User: My target is a bacterial protein from a RelE family toxin-antitoxin system. The site is a mostly helical surface with both hydrophobic and charged side chains, and the binder is a nanobody.

Target sequence: MNKDYEIHYLPLFQDDLMKTVYYISNILENPDAALKLVDDVEKVILKRSQNPLSFEPFRSKHKRKHSYYRIYIRNYVIFYVVIGNVMEVRRFLYNKRDISEYL

Starting nanobody: QVQLQESGGGLVQAGGSLRLSCAASGFIFSLADMGWYRQAPGKEREFVAAIFRIGVILYADSVKGRFTISRDNAKNTVYLQMNSLKPEDTAVYYCAARLLVGGSYLTYWGQGTQVTVSS

Here is the predicted structure of the unmutated complex.
């Protein structure tokens, strides 16, 4: 009974992830770790896409048109929304005490 | 079985251009992260560029602005356009595919294609 969701990535998510990947690969000079991070991010997003609405929404101080959901991975958090049958991946942020300012 | 075949290498003068291609088969191409690595004699294989299925592209600092990675999912092919070539770009260039197999990401390599940049 699993619904197939399409996964869409916002350019802002891609930029967020690319900055971290660049830092690990080029500044820390560890491209294998950078590639591994992207692999893990892709894996957790794919797994979540099987049941993207089964998790508690992110509680935000701001009113939003769509409920935000979270995926935690290492020291990062991925934010997404669900619009019909689309899982829209919006942000990849370092897990800080208050990240609502960046949403 | 996963197969990657590089082509487009050769001898070129400094300042010149080459376009490498990597034809892929034996897996669903659109589900792979694709990349290019290179290895000069006596050196470790080093990262050059990657194009991830999620749309992220990454370049090594040494090639940023000169090299462009792209992919054509309809042709199961990844490309590396190399402009403004320098002698230090001389190496065997390897295509790489990263795939989720049995719950783990595995890297598959092509045979390599030689790029030689003369002064």
């Amino acid at each position: 009974m699993n619904k197939d969701y399409e996964i869409h990535y916002l350019p802002l998510f891609q930029d967020d992830l690319m900055k971290t990947v660049y830092y690990i690969s080029n500044i820390l000079e560890n491209p294998d770790a950078a590639l591994k991070l992207v692999d893990d991010v892709e894996k957790v997003i794919l797994k979540r896409s099987q049941n993207p609405l089964s998790f508690e929404p992110f509680r935000s101080k701001h009113k939003r048109k769509h409920s935000y959901y979270r995926i935690y991975i290492r020291n990062y958090v991925i934010f997404y929304v669900v619009i019909g049958n689309v899982m829209e991946v919006r942000r990849f942020l370092y897990n800080k005490r208050d990240i609502s300012e960046y949403l | 079985q996963v197969q990657l075949q590089e082509s487009g290498g050769g001898l070129v003068q400094a300042g010149g251009s080459l376009r490498l291609s990597c034809a892929a088969s034996g897996f669903i191409f659109s589900l792979a992260d694709m990349g290019w690595y290179r290895q000069a004699p006596g050196k470790e294989r080093e990262f050059v560029a990657a194009i991830f299925r999620i749309g992220v592209i990454l370049y090594a600092d040494s090639v940023k602005g000169r090299f462009t990675i792209s992919r054509d999912n309809a042709k199961n092919t990844v490309y590396l356009q190399m402009n403004s070539l320098k002698p230090e770009d001389t190496a065997v260039y390897y295509c790489a595919a990263r795939l989720l197999v049995g719950g783990s990401y595995l890297t598959y390599w092509g045979q390599g294609t030689q790029v030689t940049v003369s002064s």

Advisor: All structures and binding effects here are computed estimates that experiments would have to confirm. Numbering runs sequentially along each chain, not by an antibody scheme. Each variant is made from, and compared with, the best design so far, called the parent.

User: I need a binder at least as good as the parent. Does Ile54Asn + Gly103Ala + Tyr105Lys clear that bar?

Advisor: No, it is predicted to fall far short. In the parent, CDR2's Ile54 rests against target Tyr9, Leu17 and Glu42, with a backbone hydrogen bond to Gln14. In CDR3, Gly103 makes a backbone hydrogen bond to target Lys43, while Tyr105 lies against target Asp39 and hydrogen-bonds to Glu42. The variant has no reliable docked position, and no single mutation can be blamed.

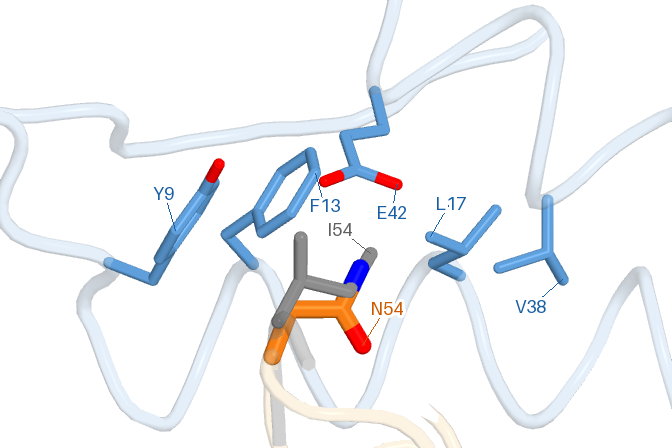
Ile54Asn near target Tyr9, Leu17 and Glu42, with the old side chain gray, the new one orange and target residues blue. These views use one predicted model apiece and draw its polar contacts as dashes; a bond that most other predictions lack is treated as absent in the text.

User: Is the Ile54Trp variant worse at binding than the parent?

Advisor: Yes, it is predicted to be far worse. No convincing complex emerges, which suggests that the space isoleucine fills by target Tyr9 and Leu17 cannot take a bulky indole ring.

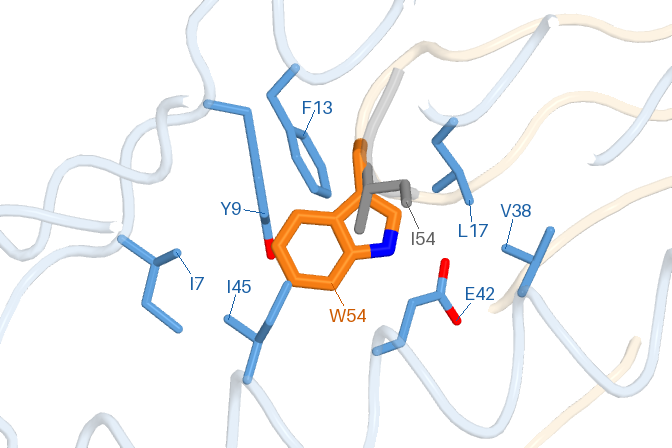
Ile54Trp laid onto the parent's pose, among target Tyr9, Phe13, Leu17 and Glu42.

User: Is Asp33Tyr an upgrade or a downgrade?

Advisor: A predicted downgrade. Asp33, in CDR1, sits near the like charges of target Asp39 and Glu42. Tyrosine removes that charge and touches target Leu35. Both changes sound helpful, so the contacts do not explain the loss.

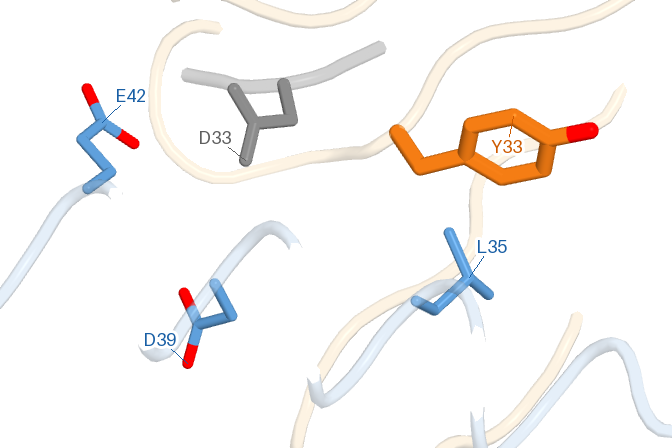
Asp33Tyr beside target Leu35, Asp39 and Glu42.

User: Does Phe52Arg make the binder stickier?

Advisor: No, it is modelled as far less sticky. CDR2's Phe52 lies against target Leu35 and Val38, and with arginine the binder cannot be placed with confidence. That hydrophobic patch probably offers little compensation for stripping water from a charge.

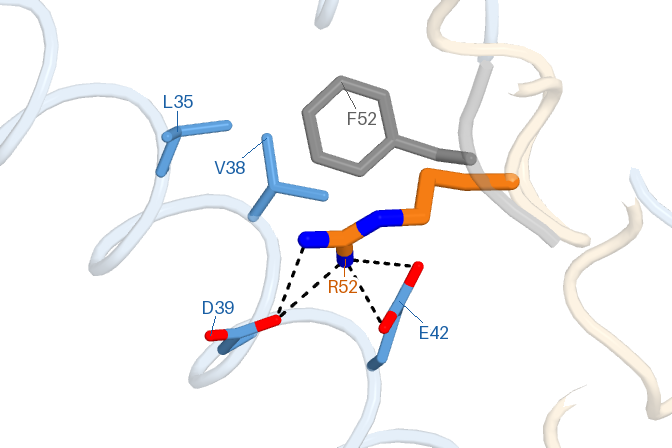
Phe52Arg with target Leu35, Val38, Asp39 and Glu42.

User: Does Phe52His + Leu58Gln + Arg98Lys reduce affinity?

Advisor: Yes, predicted affinity drops sharply. Besides Phe52's hydrophobic contacts, the parent has CDR2's Leu58 against target Val21 and CDR3's Arg98 in a salt bridge with target Asp39. The variant finds no dependable pose. Making two nonpolar contacts more polar may be responsible, though the shorter lysine could contribute.

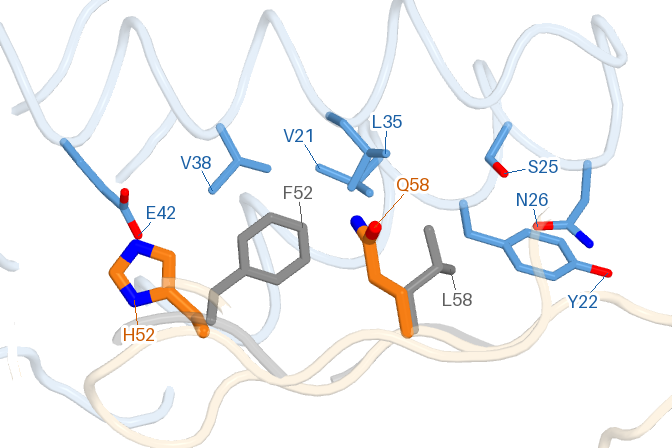
Phe52His + Leu58Gln laid onto the parent's pose, near target Val21, Leu35 and Val38.

User: Quick sanity check on Asp33Ile: gain, loss, or wash?

Advisor: A large predicted loss. The binder's placement becomes uncertain even though the charge near target Asp39 and Glu42 is gone. Since tyrosine also loses here, aspartate may have a role the contacts do not reveal.

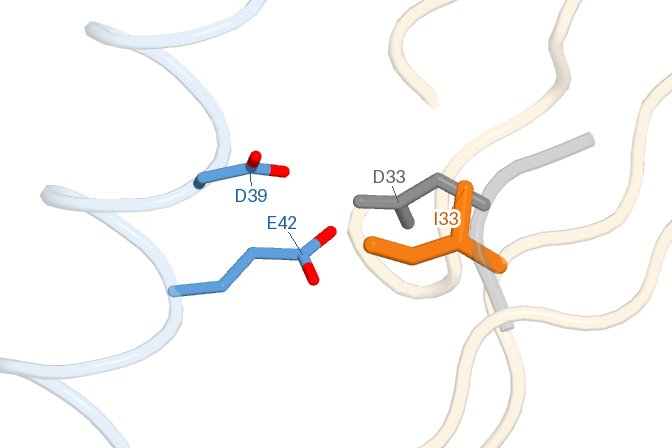
Asp33Ile near target Asp39 and Glu42.

User: Does Tyr105Gln at least match the parent?

Advisor: No, it is expected to fall short. Glutamine only grazes target Asp39 and Lys43, giving up tyrosine's packing against Asp39 and its hydrogen bond to Glu42. It probably lacks the reach and broad surface to supply both.

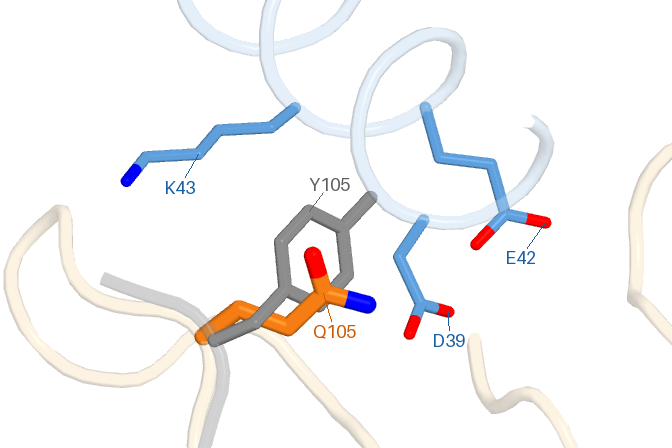
Tyr105Gln with target Asp39, Glu42 and Lys43, the parent laid onto the variant's pose.

User: Does Val56Phe bind worse than the parent?

Advisor: Yes, far worse by prediction. Val56, in CDR2, nestles against target Leu17 and Met18, whereas the variant has no well-defined binding position. Both side chains are hydrophobic, so size or shape is the likely problem.

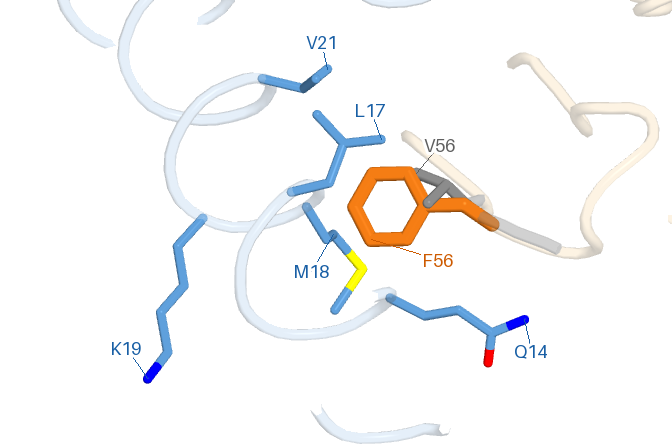
Val56Phe laid onto the parent's pose, near target Leu17, Met18 and Val21.

User: Is Tyr105Trp an upgrade or a downgrade?

Advisor: A computed downgrade. Tryptophan still leans on target Asp39 but loses the hydrogen bond to Glu42. Glutamine loses it too, which points to the value of tyrosine's hydroxyl.

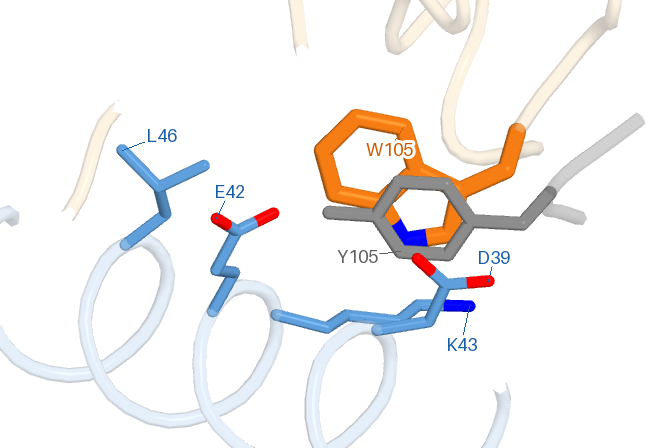
Tyr105Trp beside target Asp39, Glu42, Lys43 and Leu46.

User: Does Arg53Tyr + Gly55Ser + Val56Ala make it stickier?

Advisor: No, it is predicted to be much less sticky. In the parent's CDR2, Arg53 only brushes target Glu42 and Leu46, and Gly55 skims target Gln14. The variant yields no trustworthy complex. Alanine may be too small to cover target Leu17 and Met18, or replacing glycine may strain the loop, but the effects cannot be separated.

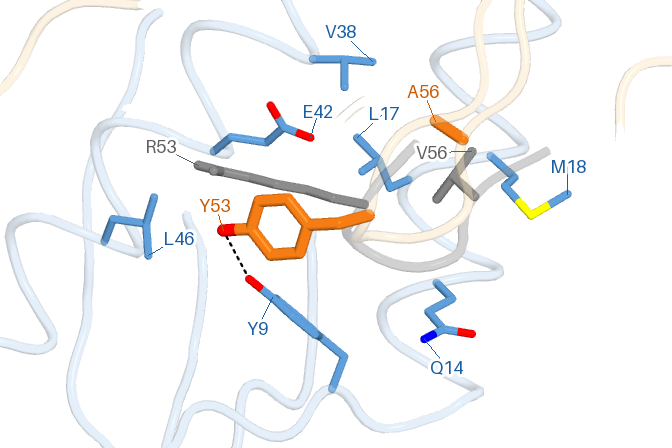
Arg53Tyr + Val56Ala with target Leu17, Met18, Glu42 and Leu46.

User: Does Phe52Leu + Tyr59Ile + Tyr105Trp reduce affinity?

Advisor: Yes, it reduces modelled affinity. Leu52 keeps the contacts with target Leu35 and Val38. In CDR2, Ile59 makes a backbone hydrogen bond to target Asn26, which tyrosine hardly reaches. Trp105 contacts target Asp39 and hydrogen-bonds to it instead of Glu42. The pose also shifts, and binder Asp33 is no longer near target Glu42. Tyr105Trp loses on its own, so it plausibly contributes.

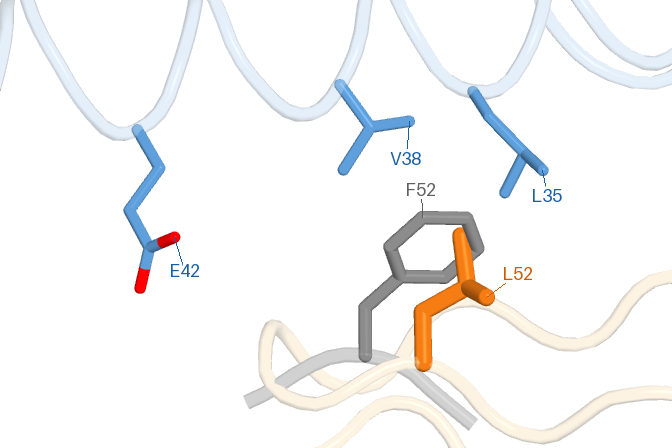
Phe52Leu with target Leu35, Val38 and Glu42.

User: Quick check on Arg53Val + Ile54Leu + Leu58Ile: gain, loss, or wash?

Advisor: A predicted gain, and this becomes the parent. Leu54 keeps isoleucine's contacts and adds target Val41. Ile58 extends from target Val21 to Pro31, Ala34 and Leu35, while Val53 touches the target only lightly. Elsewhere, framework Lys64 gains hydrogen bonds to target Ser25, and binder Arg98 adds a salt bridge to target Glu42. Changing side-chain branching seems to improve the hydrophobic fit without adding bulk, though no one mutation can take the credit.

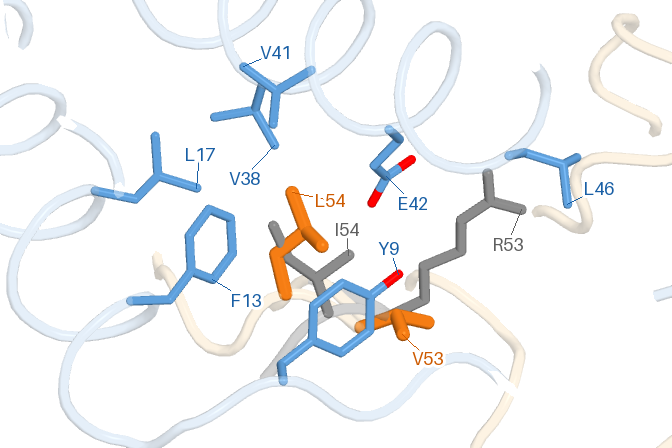
Arg53Val + Ile54Leu among target Tyr9, Leu17, Val41 and Glu42.

User: I need to at least match that new parent. Does Met34Ile clear the bar?

Advisor: Yes, it is predicted to surpass it, and is carried forward. Neither residue at this CDR1 position makes a lasting target contact, and binder Val56 loses its contact with target Val21. The contacts do not explain the gain, though an effect on the nanobody's internal packing is possible.

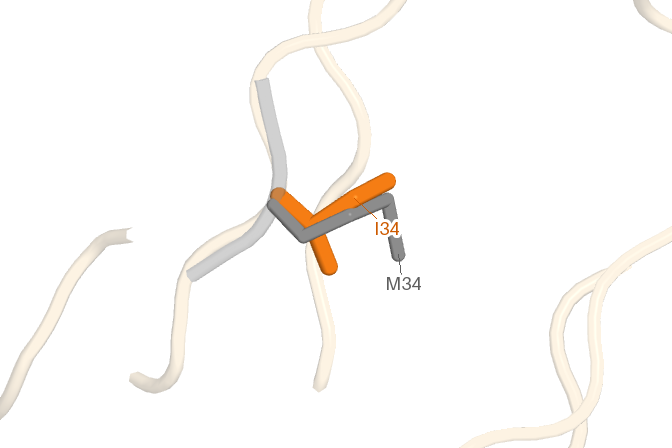
Met34Ile, with no target residue close enough to be drawn.

User: Is Ile57Trp worse at binding than the parent?

Advisor: No, it is predicted to be far better, and becomes the parent. Ile57, in CDR2, only grazes target Met18 and Val21, while tryptophan settles against Met18. Aromatic rings pair well with methionine's polarizable sulfur, and the broad indole probably covers surface that isoleucine cannot.

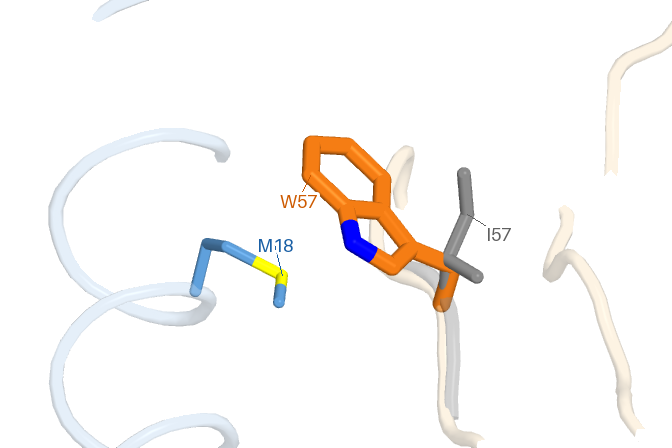
Ile57Trp beside target Met18.

User: Is Phe52Leu + Tyr59Arg + Arg98Lys an upgrade or a downgrade?

Advisor: A steep predicted downgrade. Leu52 still meets target Leu35 and Val38, and Arg59 trades faint contacts for a backbone hydrogen bond to target Asn26. Lys98 touches target Leu35 and keeps the Asp39 salt bridge but loses the one to Glu42. Binder Phe47 and Ile58 lose target Leu35 and Val21, respectively. Binder Val53 gains target Glu42, and binder Asp33 now neighbors target Asp39 instead of Glu42. Arginine's wide guanidinium group may span both acids better than lysine can, but that mutation is not isolated.

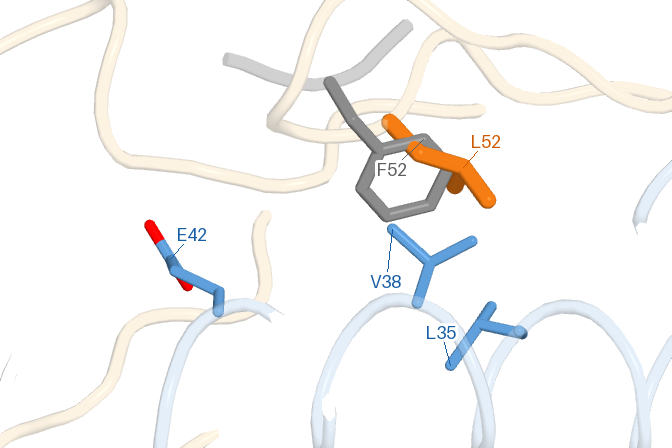
Phe52Leu near target Leu35, Val38 and Glu42.

User: Does Val56Met + Trp57Met + Leu100Gln make the binder stickier?

Advisor: No, it is computed to be far less sticky. In the parent, Val56 contacts target Leu17, Met18 and Val38, Trp57 covers target Met18, and CDR3's Leu100 lies along target Glu42, Lys43 and Leu46. The variant cannot be reliably placed, perhaps because flexible or polar side chains replace these packing groups all at once.

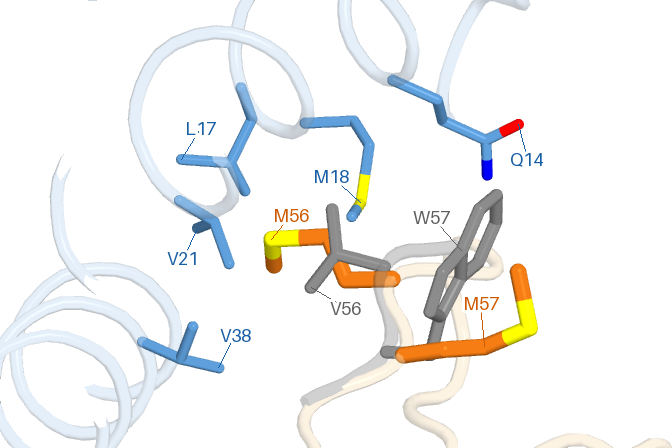
Val56Met + Trp57Met laid onto the parent's pose, near target Leu17, Met18 and Val38.

User: Does Leu54Val + Trp57Thr + Tyr105Phe reduce affinity?

Advisor: Yes, it lowers predicted affinity. Val54 picks up target Phe13 but loses Val41 and the backbone hydrogen bond to Gln14. Thr57 merely brushes target Met18 and Val21. Phe105 stays against target Asp39 and Lys43 but has no hydroxyl for Glu42, which also exchanges contact with binder Leu100 for binder Val53. Any of these losses could contribute.

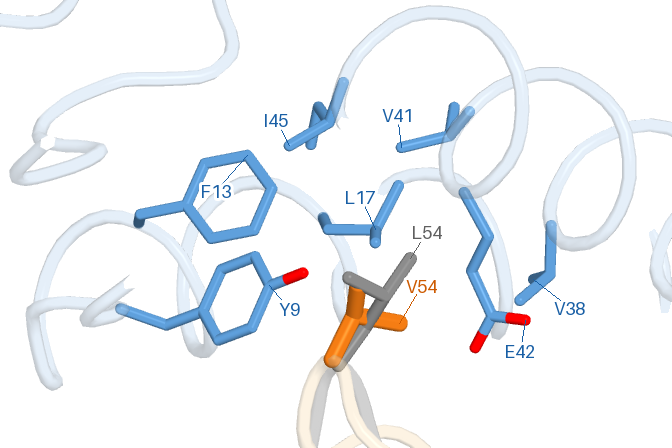
Leu54Val among target Tyr9, Phe13, Leu17, Val41 and Glu42.

User: Which design is best overall?

Advisor: The one carrying Met34Ile + Arg53Val + Ile54Leu + Ile57Trp + Leu58Ile. It is predicted to bind far better than the start, with a confidently modelled interface.

Final nanobody: QVQLQESGGGLVQAGGSLRLSCAASGFIFSLADIGWYRQAPGKEREFVAAIFVLGVWIYADSVKGRFTISRDNAKNTVYLQMNSLKPEDTAVYYCAARLLVGGSYLTYWGQGTQVTVSS

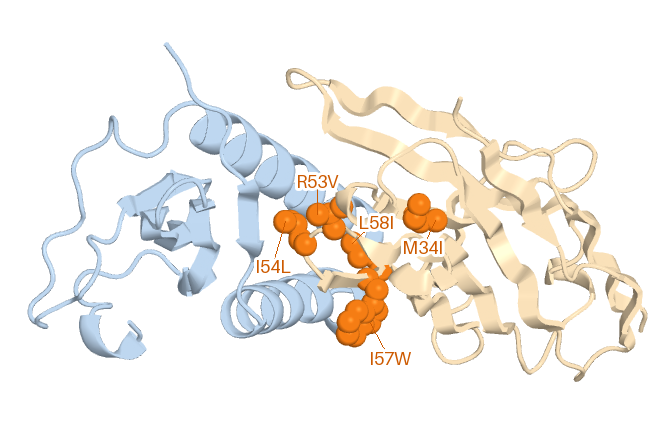
The whole final complex, with the target pale blue, the binder pale orange and side chains that differ from the start as orange spheres.

User: What does this target want from a binder?

Advisor: The predictions favor a closely fitted hydrophobic CDR2. That means aromatic Phe52 on target Leu35 and Val38, medium-sized Leu54 by target Tyr9, Leu17 and Val41, compact Val56 by target Leu17 and Met18, broad Trp57 on target Met18, and branched Ile58 by target Val21 and Leu35.

At target Asp39 and Glu42, they favor the binder's Arg98 for salt bridges and Tyr105 for its ring and hydroxyl, with nonpolar Leu100 alongside. Framework Phe47 and Lys64 add packing and hydrogen bonds, though neither is varied. In CDR1, Ile34 is preferred to methionine and Asp33 to tyrosine or isoleucine, for reasons the contacts leave open.

On the binder, the predictions argue against arginine at 52, large rings at 54 or 56, and replacing Tyr105. Bulk pays off at 57 yet is costly right next door, so each side chain's size should suit the space it faces.